Edits to a minibinder against a TonB C-terminal domain-containing protein

The target is a TonB C-terminal domain-containing protein from Noviherbaspirillum.

Target sequence: MLSALAAFPAFAVDPDSFRERVLLARDAQDDEQFHSYTEQMAREAGQHFAHTMRKCWTQSQRDPKPFVLVADIGADGRPHDVAVKPAHGAARCFASGFAAVRYLPPPEYPDRDGFPVMVRIGGHK

Starting binder sequence: MDEEVDKFYDNTEEVLDLIFEKYYPDLPEEQREEIKFDEKIQAAKITANIAGKRKLKSAEKSLIKVISETLGVSEEEIKKLFEEVKNQ

This is the structural model for those sequences.
């Protein structure tokens, strides 16, 4: 039988899981072939993220908890598959502001539709 | 793996807390949180987070300058606090 009956992997790990997306984004951040992109994207987007976060903090009763955002930046600079964890009010607000902007177009990322990025807001305390 | 970048975030928060304890002990917690979400301070932290560990030294220099301008503590003192936090 030449069946493709392994239609669903039984793994607990999914390439699109939030934790795996964080690891992919960190790997991309550390990869020398992407340093030019990640540095310039950070320089251009950092103030927007900070402005968005302050607005979202103000709107969330001034009590935001730390969170992480992951996204894939399409070849045209448009983000997709934006997700946050934990998904509290300020995090969802930040995700909306993140998703509303076109970023610096990234290089291709191997075996992925989009360049993985992550943004961490807040500390561990 | 990315422990240096994660530590940079935590170290920055700890330095700010030390500055509050030492120079602004009467500053209410609500106002301390407002300063932690200052747009310039956040921009420096977020830029380092995205750019990665290669840019941590540059981000720290920018952050020291911004904290100094925001809180009126000398850059030299803030630099010392960063070194103390890194070595604990």
């Amino acid at each position: 039988m030449l069946s493709a009956l392994a239609a669903f992997p039984a793994f607990a790990v999914d390439p699109d899981s939030f934790r795996e997306r964080v690891l992919l984004a960190r790997d991309a951040q550390d990869d020398e072939q992407f340093h030019s992109y990640t540095e310039q994207m950070a320089r251009e987007a950092g103030q927007h993220f900070a402005h968005t976060m302050r607005k979202c903090w103000t709107q969330s009763q001034r009590d935001p908890k730390p969170f992480v955002l992951v996204a894939d930046i399409g070849a045209d600079g448009r983000p997709h598959d934006v997700a946050v964890k934990p998904a509290h009010g300020a995090a969802r607000c930040f995700a909306s502001g993140f998703a509303a902007v076109r970023y610096l177009p990234p290089p291709e990322y191997p075996d992925r539709d989009g360049f993985p990025v992550m943004v961490r807001i807040g500390g561990h305390k | 793996m990315d422990e240096e970048v994660d530590k940079f975030y935590d170290n920055t928060e700890e330095v700010l807390d030390l500055i509050f304890e030492k120079y602004y002990p009467d500053l209410p917690e609500e106002q301390r949180e407002e300063i932690k979400f200052d747009e310039k301070i956040q921009a420096a932290k977020i830029t380092a987070n995205i750019a990665g560990k290669r840019k941590l030294k540059s981000a720290e220099k920018s952050l020291i300058k911004v904290i100094s301008e925001t809180l009126g503590v000398s850059e030299e003192e803030i630099k010392k606090l960063f070194e103390e936090v890194k070595n604990q």

All structures and binding outcomes here are computational predictions, and none has been measured.

1. Binding-wise, the Glu34Thr variant is predicted to be impaired. In the parent sequence, Glu34 on binder helix 2 forms salt bridges with target Arg54 and Arg62 and rests against Trp57. The variant has no reliable pose, but a short, neutral threonine probably cannot replace a long acid between these arginines.

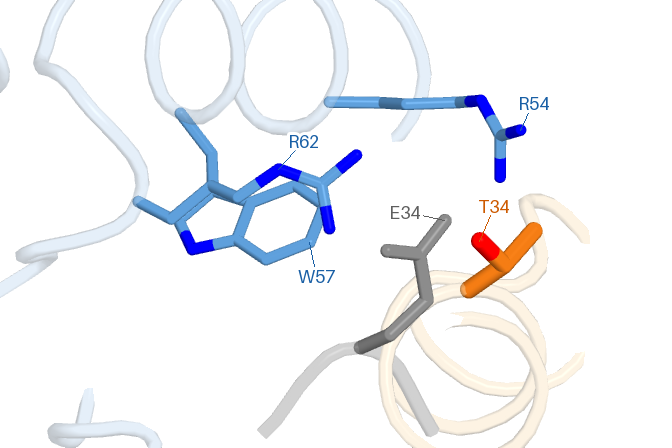
Glu34Thr near target Arg54, Trp57 and Arg62, with the old side chain gray, the new one orange and target residues blue. The close-ups each come from a single predicted structure, whose polar contacts are dashed; the text follows the consensus of the predictions, so the two can differ.

2. Ile46Leu is evaluated, and the result is a looser predicted binder than the parent sequence. Ile46, on binder helix 3, sits against target Phe49, Ala50 and Ile121. Leucine is equally hydrophobic but branches farther from the backbone, so shape may matter in this patch. The variant is not placed with enough confidence to check.

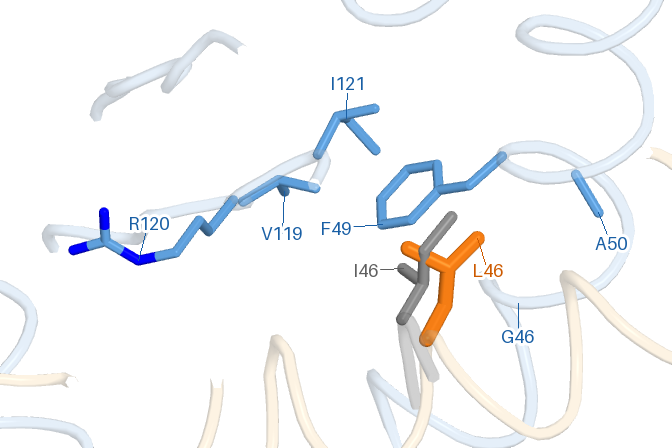
Ile46Leu with target Phe49, Ala50 and Ile121.

3. Asp6Asn appears detrimental to predicted binding. Asp6, on binder helix 1, pairs with target Arg26 and Arg120 and also lies against the latter. Asparagine keeps the size and polarity while dropping the charge. With no dependable model of the complex, it is unclear which of these properties accounts for the result.

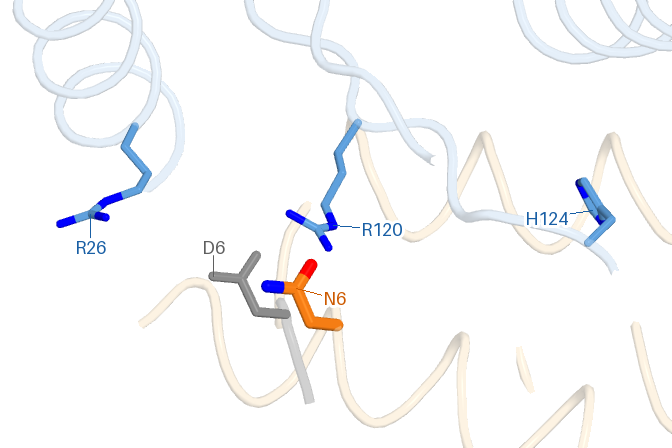
Asp6Asn with target Arg26, Arg120 and His124.

4. For the Gly52Gln variant, the computed result is a loss of binding relative to the parent sequence. Gly52 lies in the binder loop between helices 3 and 4 and only grazes target Gln29, which explains little, and the variant's placement is uncertain. The turn may need glycine's backbone freedom or lack room for a side chain.

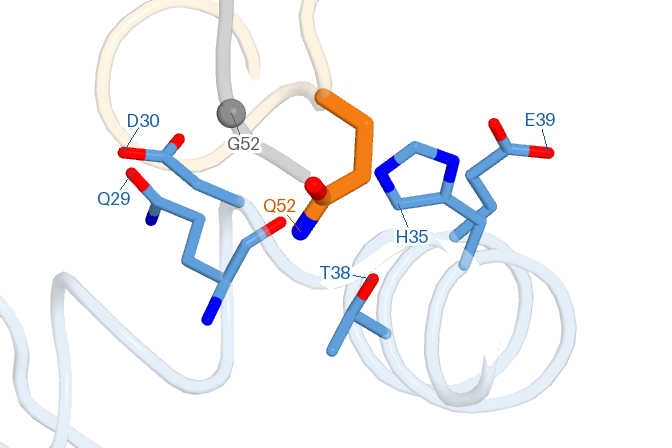
Gly52Gln, laid onto the earlier design's pose, with target Gln29, Asp30 and His35.

5. In predicted binding, the Ala51Gly variant is impaired. Ala51, at the end of binder helix 3, makes only light contact with target Gln29, Glu39 and Ala42. No trustworthy pose emerges for glycine. Removing the methyl group and making the helix end more flexible could both contribute.

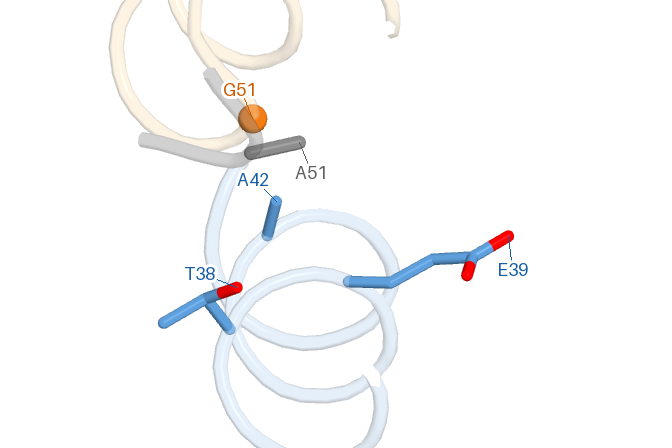
Ala51Gly with target Thr38, Glu39 and Ala42.

6. With Tyr9Arg, the binder is expected to hold the target more loosely than the parent sequence does. Tyr9, on binder helix 1, hydrogen-bonds to the backbone of target Arg120 and covers Gly122. The variant cannot be positioned reliably. Arginine gives up a ring suited to lying on exposed backbone and may bring positive charge too near target Arg120.

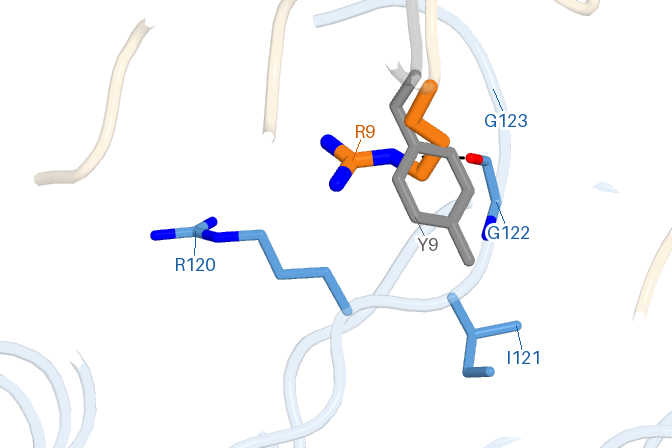
Tyr9Arg with target Arg120, Ile121, Gly122 and Gly123.

7. Lys55Ile appears harmful to modelled binding. Lys55, on binder helix 4, leans on target Glu39, and the variant has no well-defined pose. A flexible, positive side chain plausibly suits this acidic neighbor better than a branched hydrophobic one, although the parent sequence shows no salt bridge here.

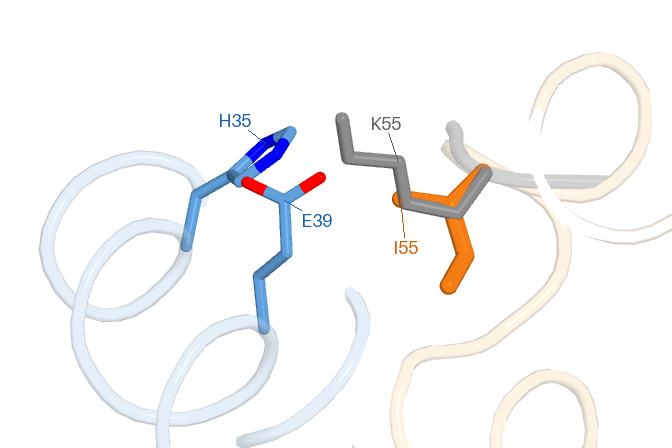
Lys55Ile with target His35 and Glu39.

8. Binding is examined for the Phe37Leu variant, and the prediction is a loss relative to the parent sequence. Phe37, on binder helix 2, nestles against target Met53, Trp57 and Pro64, while its backbone hydrogen-bonds to target Arg54. The leucine complex is too uncertain to read, but the smaller side chain probably cannot cover this surface as a flat ring does.

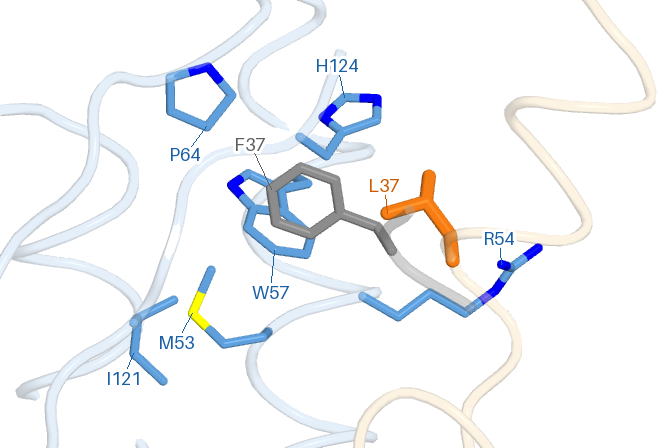
Phe37Leu with target Met53, Arg54, Trp57 and Pro64.

9. Binding-wise, the Phe37Val variant is computed to be impaired. Valine is shorter still and less suited to a helix, and again no credible pose results. Together with leucine, it suggests that hydrophobicity alone is insufficient against target Met53, Trp57 and Pro64.

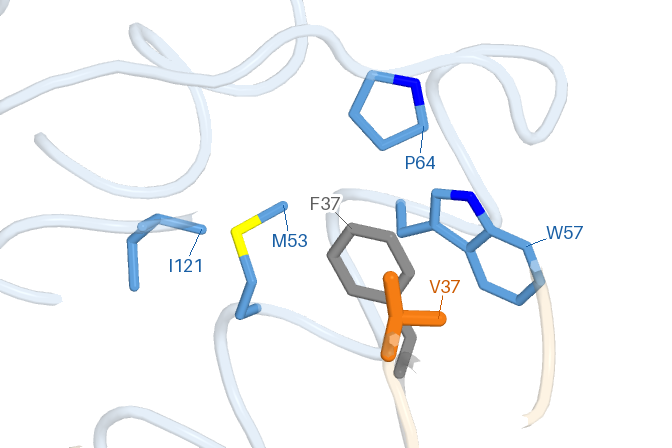
Phe37Val, laid onto the earlier design's pose, with target Met53, Trp57 and Pro64.

10. The edit Arg54Trp gives a weaker predicted binder than the parent sequence. The binder's Arg54, on helix 4, lies against target His35 and hydrogen-bonds to it. Tryptophan is bulky and uncharged, perhaps a poor match for a target surface that also carries Asp30 and Glu39. Its own contacts are unresolved because the pose is unreliable.

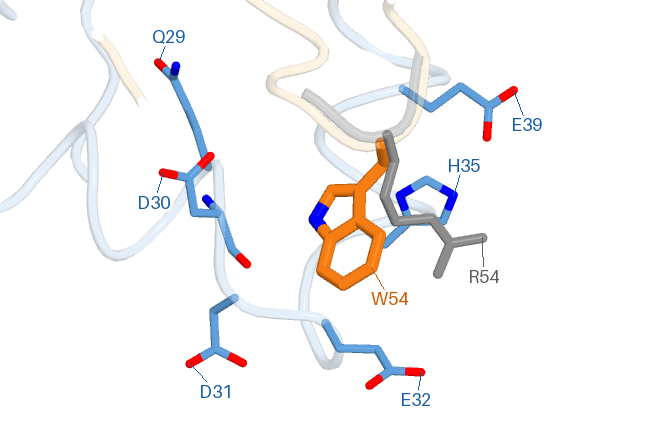
Arg54Trp with target Gln29, Asp30, His35 and Glu39.

11. Phe37Tyr appears about neutral for predicted binding. Tyrosine preserves the packing with target Met53, Trp57 and Pro64 and the backbone hydrogen bond to target Arg54, while binder Asp10 loses its hold on target His124. Set beside leucine and valine, this points to an aromatic ring as the useful feature. The hydroxyl brings no evident advantage, and the starting design remains the parent sequence.

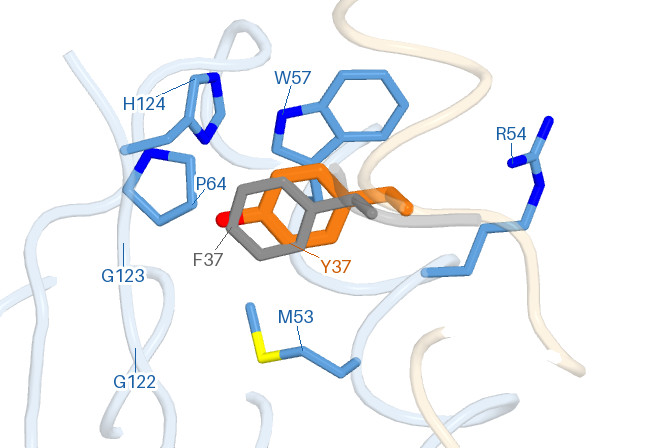
Phe37Tyr with target Met53, Arg54, Trp57 and Pro64.

12. For the Asp6Ala variant, the computed result is a large gain in binding over the parent sequence. Position 6 gives up its salt bridges to target Arg26 and Arg120, and the alanine fits against Arg120, Gly123 and His124. Nearby, binder Met1 meets target Arg26. Binder Asp2 escapes the like charge of target Asp30, touches Met118 and forms its own salt bridge with Arg120.

Charge at position 6 is therefore dispensable. Since asparagine also removes it and fares worse, the likely benefit is a small, helix-favoring residue that lets helix 1 settle differently against the target. Asp6Ala is carried forward into the parent sequence.

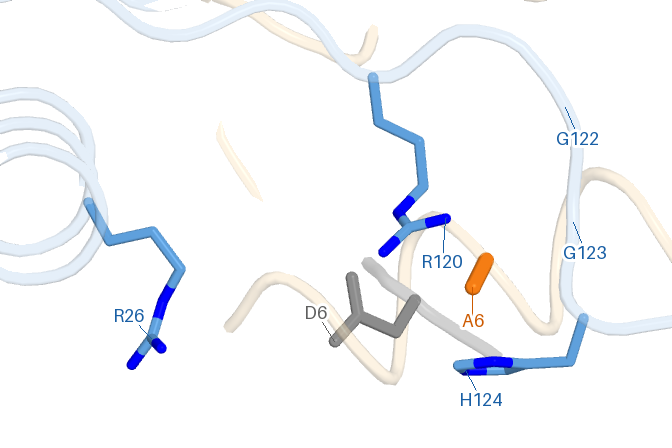
Asp6Ala with target Arg26, Arg120, Gly123 and His124.

13. In predicted binding, the Asn49Gln variant is severely impaired. Asn49, on binder helix 3, touches target Val119 and Arg120 and hydrogen-bonds to the Arg120 backbone, while its own backbone bonds to target Gln29. Glutamine keeps only the packing against Arg120. Binder Asp2 also loses target Met118 and Arg120, and binder Ala6 loses Arg120. In this parent sequence, the longer amide seems to miss its hydrogen-bonding geometry and unsettle helix 1.

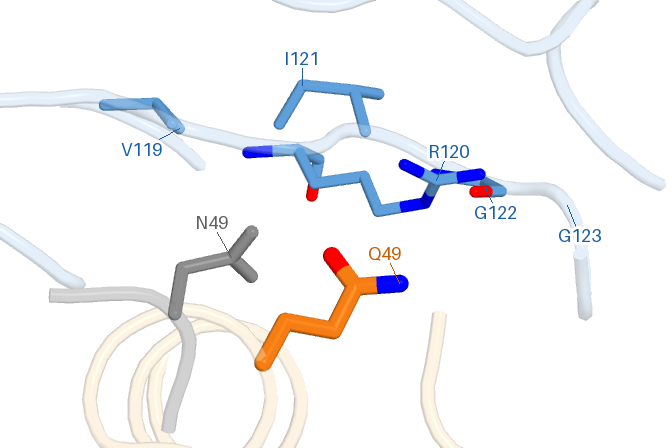
Asn49Gln with target Val119, Arg120 and Ile121.

14. Glu39Lys is evaluated, and the result is a much looser predicted binder than the parent sequence. The binder's Glu39, on helix 3, hydrogen-bonds to target His51 and lies against both His51 and target Arg54. The variant finds no convincing pose. Reversing the charge probably sets up repulsion with that arginine, in addition to removing a hydrogen-bond acceptor for the histidine.

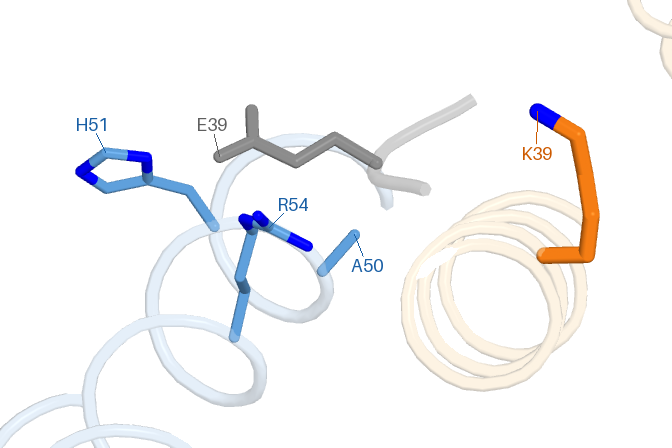
Glu39Lys, laid onto the earlier design's pose, with target Ala50, His51 and Arg54.

15. Arg54Thr appears strongly detrimental to modelled binding. In the current parent sequence, binder Arg54 hydrogen-bonds to target His35, forms a salt bridge with target Glu39 and rests against both. Threonine lacks the reach and the charge, and its complex cannot be modelled with confidence. As with tryptophan, the result suggests that this site prefers a long, positive hydrogen-bond donor.

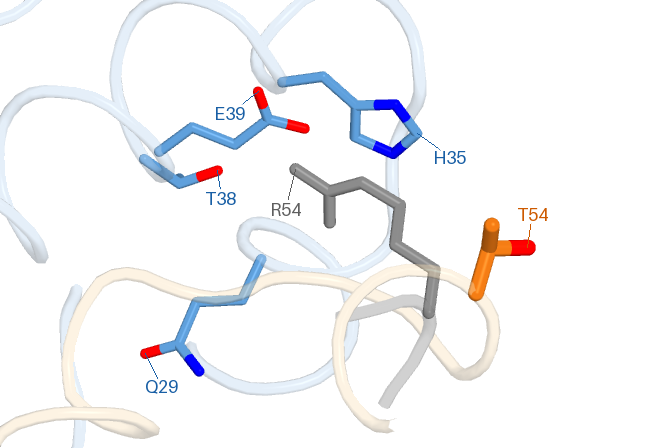
Arg54Thr, laid onto the earlier design's pose, with target His35, Thr38 and Glu39.

16. Binding is examined for the Gln42Met variant, and the prediction is a gain over the parent sequence. Gln42, on binder helix 3, touches target Ala50, and methionine keeps that contact while reaching Met53. Binder Phe37 picks up target Pro64, although binder Asp2 loses target Met118 and binder Ala43 loses target Gln47. A flexible nonpolar chain probably fills this hydrophobic patch better than an amide. Gln42Met joins Asp6Ala in the parent sequence.

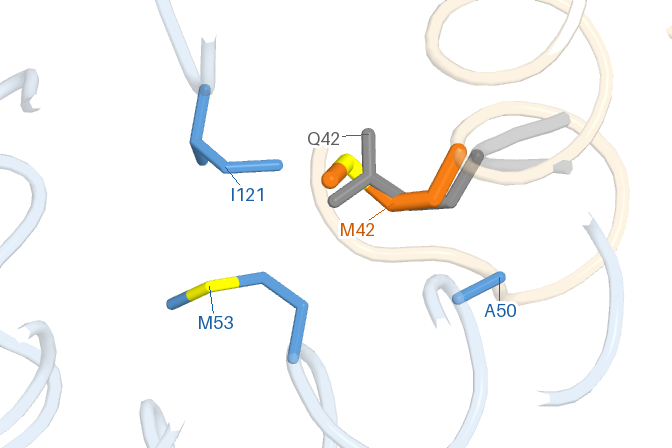
Gln42Met with target Ala50, Met53 and Ile121.

17. Binding-wise, the Asn49Gln variant of this new parent sequence is predicted to be improved. This time glutamine retains the hydrogen bond to the backbone of target Arg120, the packing against that residue and the backbone bond to target Gln29, giving up only Val119. Binder Asp10 gains a hydrogen bond to the backbone of target Gly123, binder Phe37 gains target Met53, and binder Thr47 gains target Gly46. In exchange, binder Ala6 no longer packs against target Arg120 and Gly123, and binder Tyr9 loses its bond to the Arg120 backbone.

The only sequence difference from variant 13 is Met42, so the value of glutamine depends on its background. Methionine may seat helix 3 in a way that accommodates the longer amide, though the contacts do not establish this. Asn49Gln is kept.

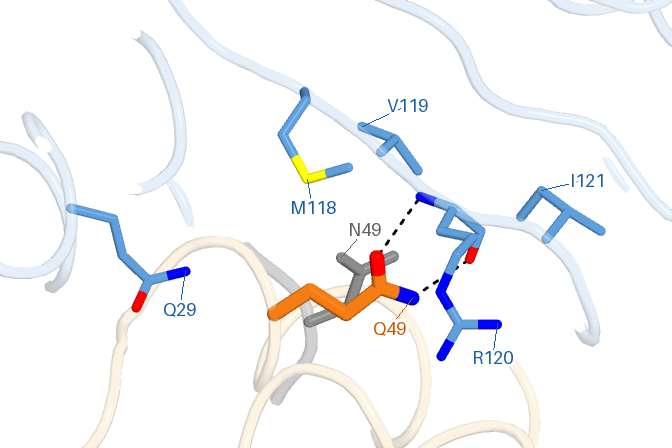
Asn49Gln with target Gln29, Val119 and Arg120.

The best design overall is Asp6Ala + Gln42Met + Asn49Gln. Its modelled interface is confident, and its predicted binding is far better than that of the starting design.

Final binder sequence: MDEEVAKFYDNTEEVLDLIFEKYYPDLPEEQREEIKFDEKIMAAKITAQIAGKRKLKSAEKSLIKVISETLGVSEEEIKKLFEEVKNQ

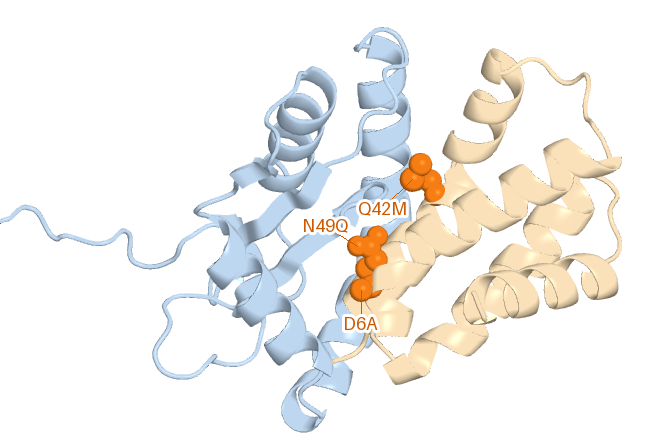
The whole final complex, with the target pale blue, the binder pale orange and the side chains that differ from the start as orange spheres.

The predictions favor a binder that covers the target's hydrophobic surface with well-fitted side chains. That means an aromatic ring, phenylalanine or tyrosine, at binder position 37 against target Met53, Trp57 and Pro64, and methionine at 42 against target Ala50 and Met53. Isoleucine is preferred to leucine at 46, against target Phe49 and Ile121. Binder Thr47 and Ile50 extend this surface to target Ala42, though neither has been varied.

Around this core, the models favor complementary charge. Binder Glu34 and Glu39 face the target's Arg62, Arg54 and His51, while binder Arg54 and Lys55 face the target's His35 and Glu39. Along the target stretch from Arg120 to Gly123, the preference is for a small alanine at binder position 6, tyrosine at 9, and an amide at 49 that can hydrogen-bond to the target backbone. In the final model, binder Asp10 supplies the salt bridge to target Arg120. Glutamine at 49 is favored only alongside Met42, and asparagine does much better in the background with Gln42.

The predictions argue against smaller aliphatic residues at binder position 37, neutralizing or reversing the charges at 34, 39, 54 and 55, asparagine at 6, and arginine at 9. They also favor leaving binder Ala51 and Gly52 in place, even though both make only light contact with the target in the starting design.